Target, an aldolase from Alphaproteobacteria bacterium MarineAlpha5_Bin9: MNTFDERKKGFEAKYINDQESEFKIRAKRNKLIGLWAAEIIKPSNVDEYVKQVRLSDLEEPGDEDIIKKLLDDFENSSQKISRNVIEEKLIELENLASEEFFNKKNN

Starting binder, a nanobody (VHH): QVQLVESGGGLVQPGRSLRLSCAASGYINSFTGMAWYRQAPGKQRELVASIILAVYTDYADSVKGRFTISRDNGKNTVYLQMNSLKPEDTAVYYCNVRLKDYWGQGTQVTVSS

Backbone model:
């Protein structure tokens, strides 16, 4: 095996890991925001609710789809949770997901 | 202001258990991240366990299966249950609010014959 092949494999592994990092962090953030909302809404099936929150983040760049879903869900549960509170929680949970991911990676 | 007070440390023999508590005031809600760190003399502070939203936990490899982090939803208290303690667990244990530079004074755990 020559050094070119070894360098190519190293480069591809790093690139894949960077894409995997972004995907995993966002997936974890969406799970966490779903769990947060479930603690407030208290749905009968927490796992299914969290799944629906994660699925809402499908098509648009940014977080508009998940924010709209959470606003609707809180309103339907007679919870007075503002858009600003949701946005701040998304930022907090994304930062926690990122910190935990990179702490694992550097462990 | 956030204040963190650790308790529950002490001197114990190998194989015994301790339960640490961290009482937080002025900041903590049930939906934030908390962690336990430890620092042995002459060593870097290391992450021991973390918890997000009272249910999502993670552990350092050296403590997996022996330590459990937990949190009461209705209280600003996080716990570290430490079973099967070993001499290498000897350290000052600190709790920390993740993403913030808030630390308590720590609680000493010494595992020694």

The site was largely helical, with a hydrophobic patch (target Leu32, Leu35, Trp36, Leu96) bordered by basic residues (Lys28, Lys31, Lys104) and acidic ones (Glu92, Glu99, Glu100). Numbering is sequential along each chain rather than by an antibody scheme, and residues belong to the binder unless assigned to the target. All structures and effects of replacements were predicted, not measured.

In the first mutant, Thr32→Trp/Tyr56→Glu/Arg98→Tyr, the threonine had touched target Glu92, the tyrosine had hydrogen-bonded to target Lys28, and the arginine had paired with target Glu99. Predicted affinity fell far below that of the start. No reliable binding mode emerged, leaving the cause unclear.

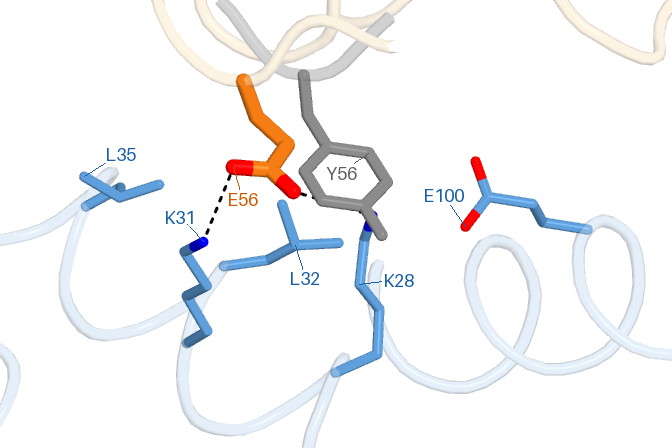
Tyr56→Glu near target Lys28, Leu32 and Glu100, with the old side chain gray, the new one orange and target residues blue. Each close-up shows one of several predicted models, with close polar atoms joined by dashes; the text follows the consensus of the predictions, so the two can differ.

Ser50→His/Ile52→Trp/Leu99→His changed a serine without stable contacts and two aliphatic residues resting on target Leu96. Computed binding went down. The binder's placement became uncertain, perhaps because the rings crowded the interface.

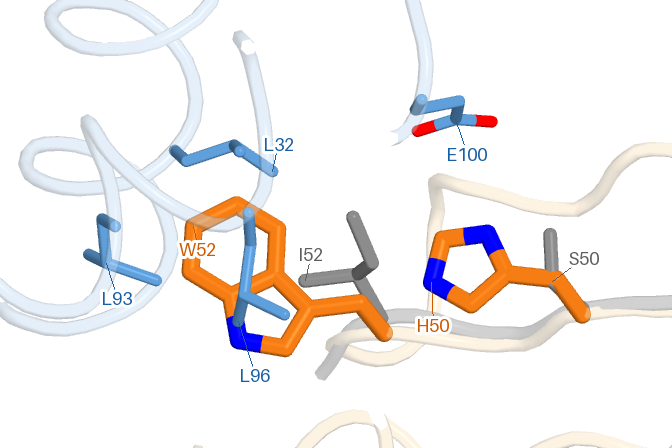
Ile52→Trp/Ser50→His, overlaid on the earlier pose, near target Leu32, Leu96 and Glu100.

Thr32→Leu/Ile52→Phe/Arg98→Leu altered contacts with target Glu92, Leu32 and Glu99, respectively. Predicted affinity decreased sharply. No convincing complex formed, suggesting that added hydrophobicity alone was insufficient.

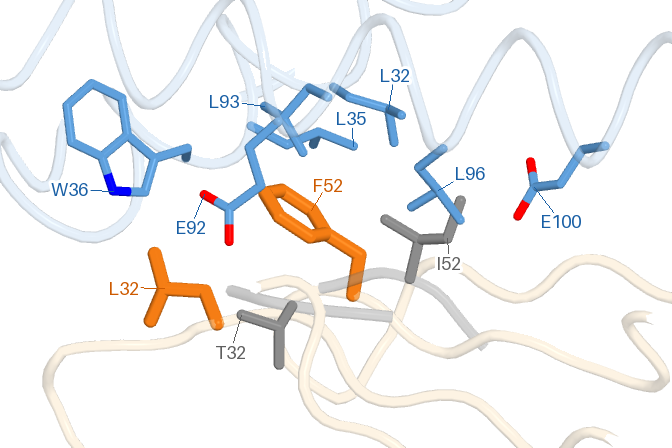
Ile52→Phe/Thr32→Leu near target Leu32, Glu92 and Leu96.

Thr32→Pro/Arg98→Met replaced the CDR1 threonine on target Glu92 and the CDR3 arginine on target Leu96 and Glu99. Predicted affinity rose greatly, and this mutant became the running best. Pro32 touched target Glu92 and Leu96, while Met98 kept the arginine's packing without its salt bridge. Framework Tyr37 gained a hydrogen bond to target Asn103, and Glu46 and Leu47 reached target Asn107 and Glu100. Better nonpolar cover of target Leu96 may have helped, though neither replacement was tested alone.

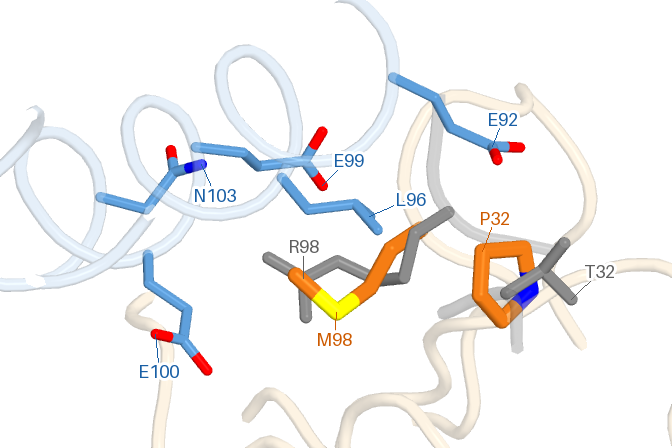
Arg98→Met/Thr32→Pro near target Glu92, Leu96 and Glu99.

Ile52→Leu/Asp58→Asn followed in CDR2. The isoleucine had touched target Leu32, Leu96 and Glu100, and the aspartate had paired with target Lys28 and Lys104 while lying near the like-charged Glu100. Predicted affinity was much lower, with no dependable structure to explain why.

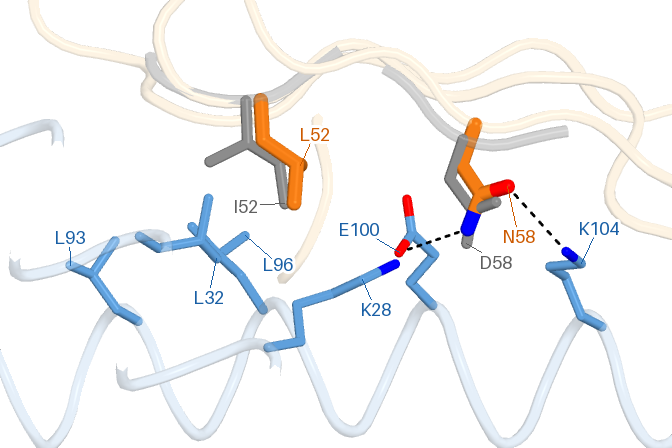
Asp58→Asn/Ile52→Leu near target Leu32, Glu100 and Lys104.

Ile52→Leu/Tyr56→Asp/Asp58→Asn repeated that pair and also replaced the tyrosine lying against target Lys28, Lys31, Leu32 and Leu35. Computed binding went up, and all three replacements entered the running best. Asp56 formed salt bridges with target Lys28 and Lys31, Asn58 hydrogen-bonded to target Glu100 and Lys104, and Leu52 touched target Leu32. Only Asp56 distinguished this mutant from the preceding one, so it made the difference in this background, probably because attraction to the lysines outweighed repulsion from target Glu100. The earlier Glu56 was longer and had come with two aromatic replacements, so it had not tested charge alone.

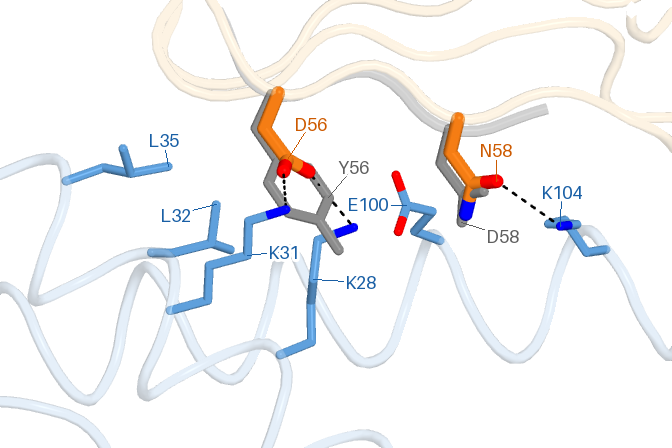
Tyr56→Asp/Asp58→Asn near target Lys28, Lys31, Glu100 and Lys104.

Leu52→Gln/Val55→Pro/Asn96→Asp changed residues that had touched target Leu32, Leu35 and, marginally, Glu99. Predicted affinity fell steeply. The binder had no settled position, possibly because glutamine suited the hydrophobic patch poorly or proline distorted CDR2.

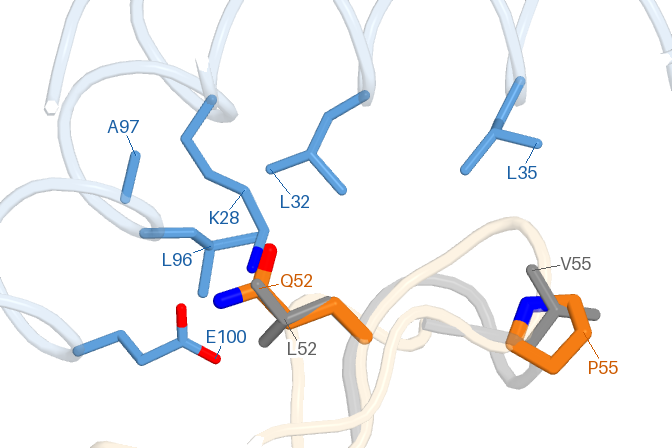
Leu52→Gln/Val55→Pro, overlaid on the earlier pose, near target Leu32 and Leu35.

In Asn29→Ser/Asn96→Ser/Leu99→Asn, the asparagines had made little or no contact, whereas the leucine had lain against target Asn95, Leu96 and Glu99. Predicted affinity increased, giving a new running best. Asn99 added hydrogen bonds to the backbone of target Glu92 and Asn95 while retaining much of the packing. These bonds plausibly helped, although indirect effects of the serines, neither in steady contact, could not be excluded.

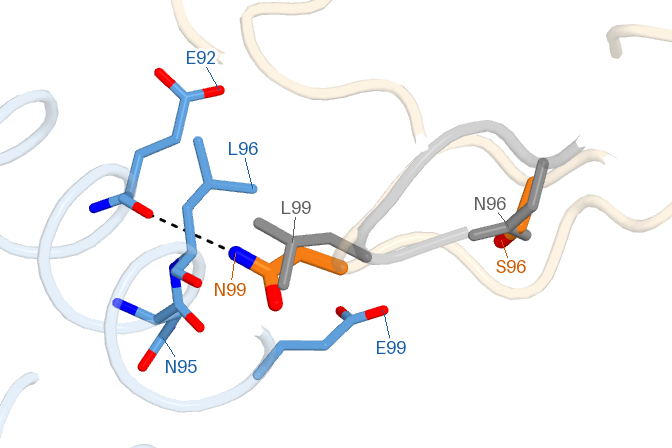
Leu99→Asn/Asn96→Ser near target Glu92, Asn95 and Glu99.

Leu52→Phe/Asn99→Ile replaced that backbone-bonding asparagine and the leucine now resting on target Leu32 and Leu96. Computed binding went down markedly. No clear pose was found, but isoleucine cannot make side-chain hydrogen bonds, and phenylalanine may have been too large.

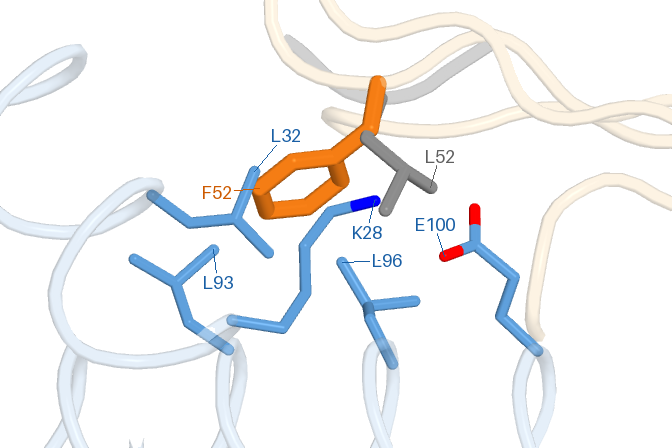
Leu52→Phe, overlaid on the earlier pose, near target Leu32 and Leu96.

Leu52→Lys/Leu53→Val/Asn99→Arg changed the same positions plus the leucine contacting target Leu32, Trp36 and Leu93. The combination was expected to reduce affinity greatly. The complex was poorly defined, and placing a charge against the target's leucines may have been costly.

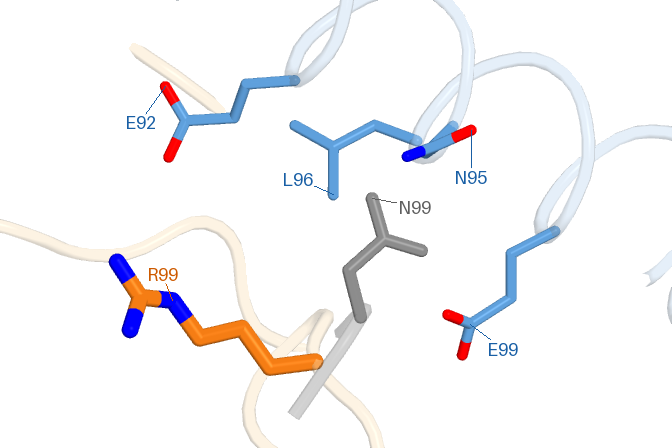
Asn99→Arg, overlaid on the earlier pose, near target Glu92, Asn95 and Glu99.

In Pro32→Leu/Leu52→Met/Tyr59→Trp, the proline and leucine had shared target Leu96, and the tyrosine had grazed target Lys104. Predicted affinity was far lower. These contacts persisted, and Met52 also reached target Glu100, so the contacts did not explain the loss.

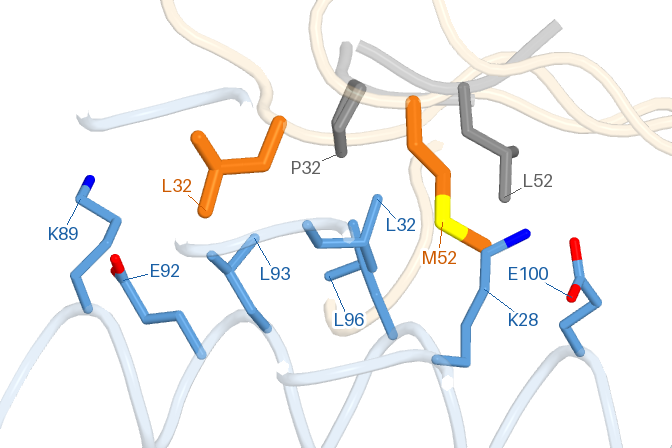
Leu52→Met/Pro32→Leu near target Leu32, Glu92 and Leu96.

Leu53→Phe/Val55→Asn/Asn58→Arg altered packing against target Trp36, a glancing contact with target Leu35, and hydrogen bonds to target Glu100 and Lys104. Predicted affinity decreased substantially. The binder could not be placed reliably, perhaps because phenylalanine and arginine needed more room.

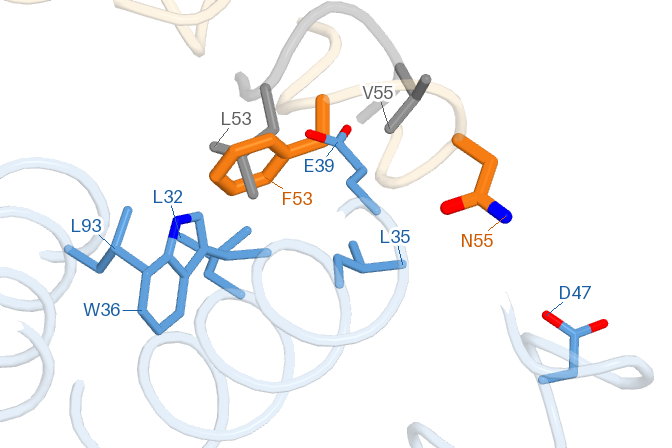
Leu53→Phe/Val55→Asn near target Leu32, Leu35 and Trp36.

Ser50→Ala/Asn58→Phe/Tyr59→His replaced two residues then hydrogen-bonded to target Glu100, along with the tyrosine near target Lys104. Computed binding went far down. No trustworthy pose remained, consistent with the glutamate losing its polar partners.

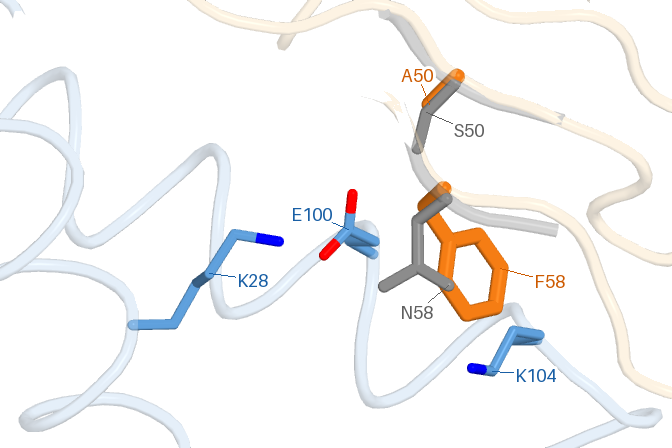
Asn58→Phe/Ser50→Ala, overlaid on the earlier pose, near target Glu100 and Lys104.

Ser50→Thr/Asp56→Asn/Asn99→His changed the respective partners of target Glu100, target Lys28 and Lys31, and the target backbone at Glu92 and Asn95. Predicted affinity fell sharply. Thr50 kept its hydrogen bond, but Asn56 traded the salt bridges for a hydrogen bond to target Lys28, and His99 lost the bonds to target Glu92 and Asn95. These losses probably outweighed new backbone bonds made by Leu47 and Tyr59.

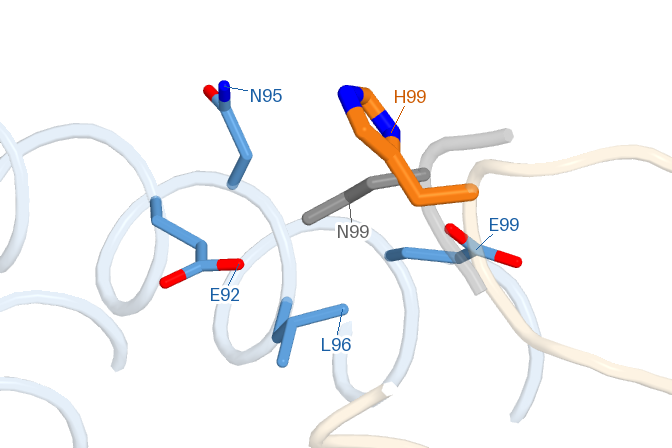
Asn99→His near target Glu92, Asn95 and Glu99.

Ser50→Asn/Asp56→Ile again replaced the partners of target Glu100, Lys28 and Lys31. Predicted affinity was much lower. The binding mode was unresolved, although removing the charge beside the lysines was a plausible cause.

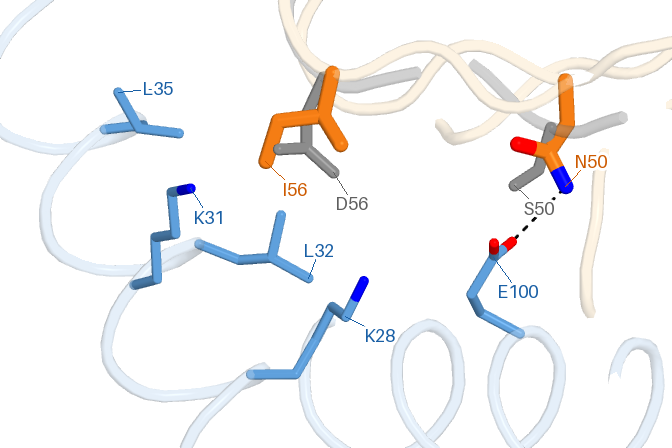
Asp56→Ile/Ser50→Asn near target Lys28, Lys31 and Glu100.

Ser50→Thr/Leu53→Ala/Asp56→Phe changed those two residues and the leucine against target Trp36. It was expected to reduce affinity strongly. No credible complex emerged, possibly because both hydrophobic packing and charge pairing had been removed.

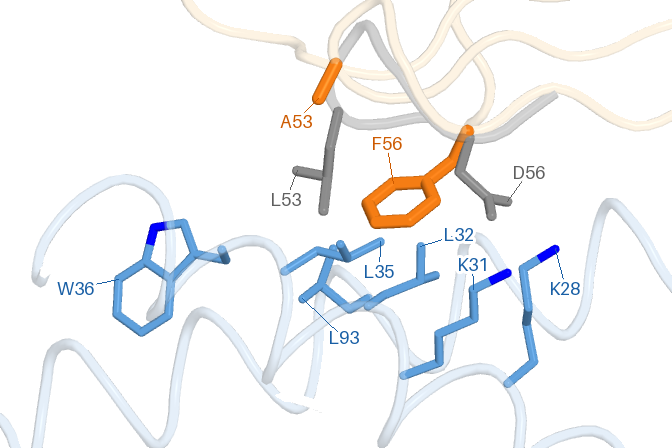
Asp56→Phe/Leu53→Ala, overlaid on the earlier pose, near target Lys28, Lys31 and Trp36.

Gly33→Ala/Leu52→Ile/Asn58→Asp enlarged a glycine skimming target Leu96 and restored the starting residues facing target Leu32 and Glu100. Computed binding went down steeply. Ala33 touched target Leu96, but Pro32 and Leu53 lost contact with target Glu92 and Leu93, respectively. Asp58 paired with target Lys104 while sitting near target Glu100, so repulsion or shifted packing may have been responsible.

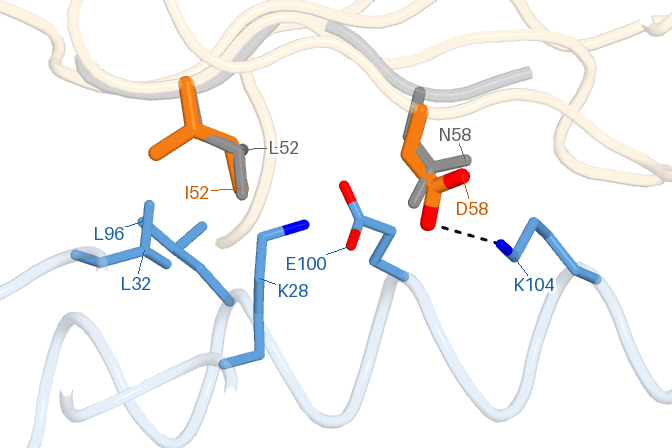
Asn58→Asp/Leu52→Ile near target Leu32, Glu100 and Lys104.

Gly33→Arg/Asp56→Ser/Tyr59→Phe replaced the same glycine, the lysine-paired aspartate and the tyrosine grazing target Lys104. Predicted affinity decreased greatly. The pose was uncertain, and crowding by arginine or loss of the salt bridges could have contributed.

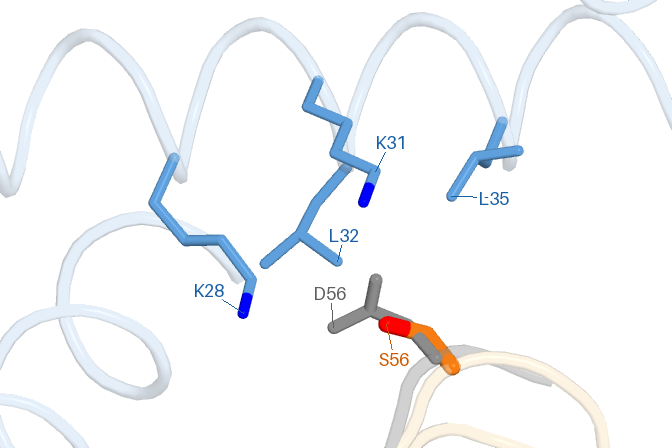
Asp56→Ser, overlaid on the earlier pose, near target Lys28 and Lys31.

The best design overall carried Asn29→Ser/Thr32→Pro/Ile52→Leu/Tyr56→Asp/Asp58→Asn/Asn96→Ser/Arg98→Met/Leu99→Asn. Its predicted affinity was far higher than that of the start, and its interface was modelled with confidence.

Final sequence: QVQLVESGGGLVQPGRSLRLSCAASGYISSFPGMAWYRQAPGKQRELVASILLAVDTNYADSVKGRFTISRDNGKNTVYLQMNSLKPEDTAVYYCSVMNKDYWGQGTQVTVSS

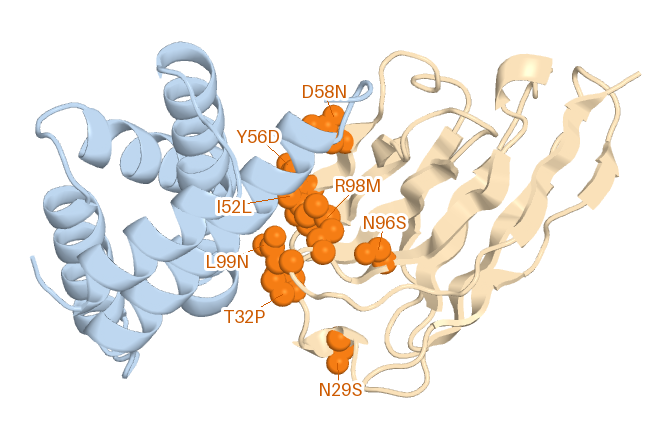
The final complex, with the target pale blue, the binder pale orange and side chains that differ from the start as orange spheres.

The predictions favored moderately sized nonpolar side chains over the hydrophobic patch: Pro32 on target Leu96, Leu52 on target Leu32 and Leu96, and Leu53 on target Leu32, Trp36 and Leu93, with Met98 alongside target Glu99 and Glu100. Around these they favored short, matched polar groups. The best supported was Asp56, paired with target Lys28 and Lys31. Neutral Ser50 and Asn58 hydrogen-bonded to target Glu100, Asn58 also to target Lys104, and Asn99 to the target backbone at Glu92 and Asn95. Framework Tyr37 and Leu47 extended the interface to target Asn103.

The predictions disfavored mutants with aromatic, long or polar residues at binder position 52, or lacking Leu53, the charge at 56, or the asparagines at 58 and 99. Because these replacements came in combination, their individual costs remained uncertain.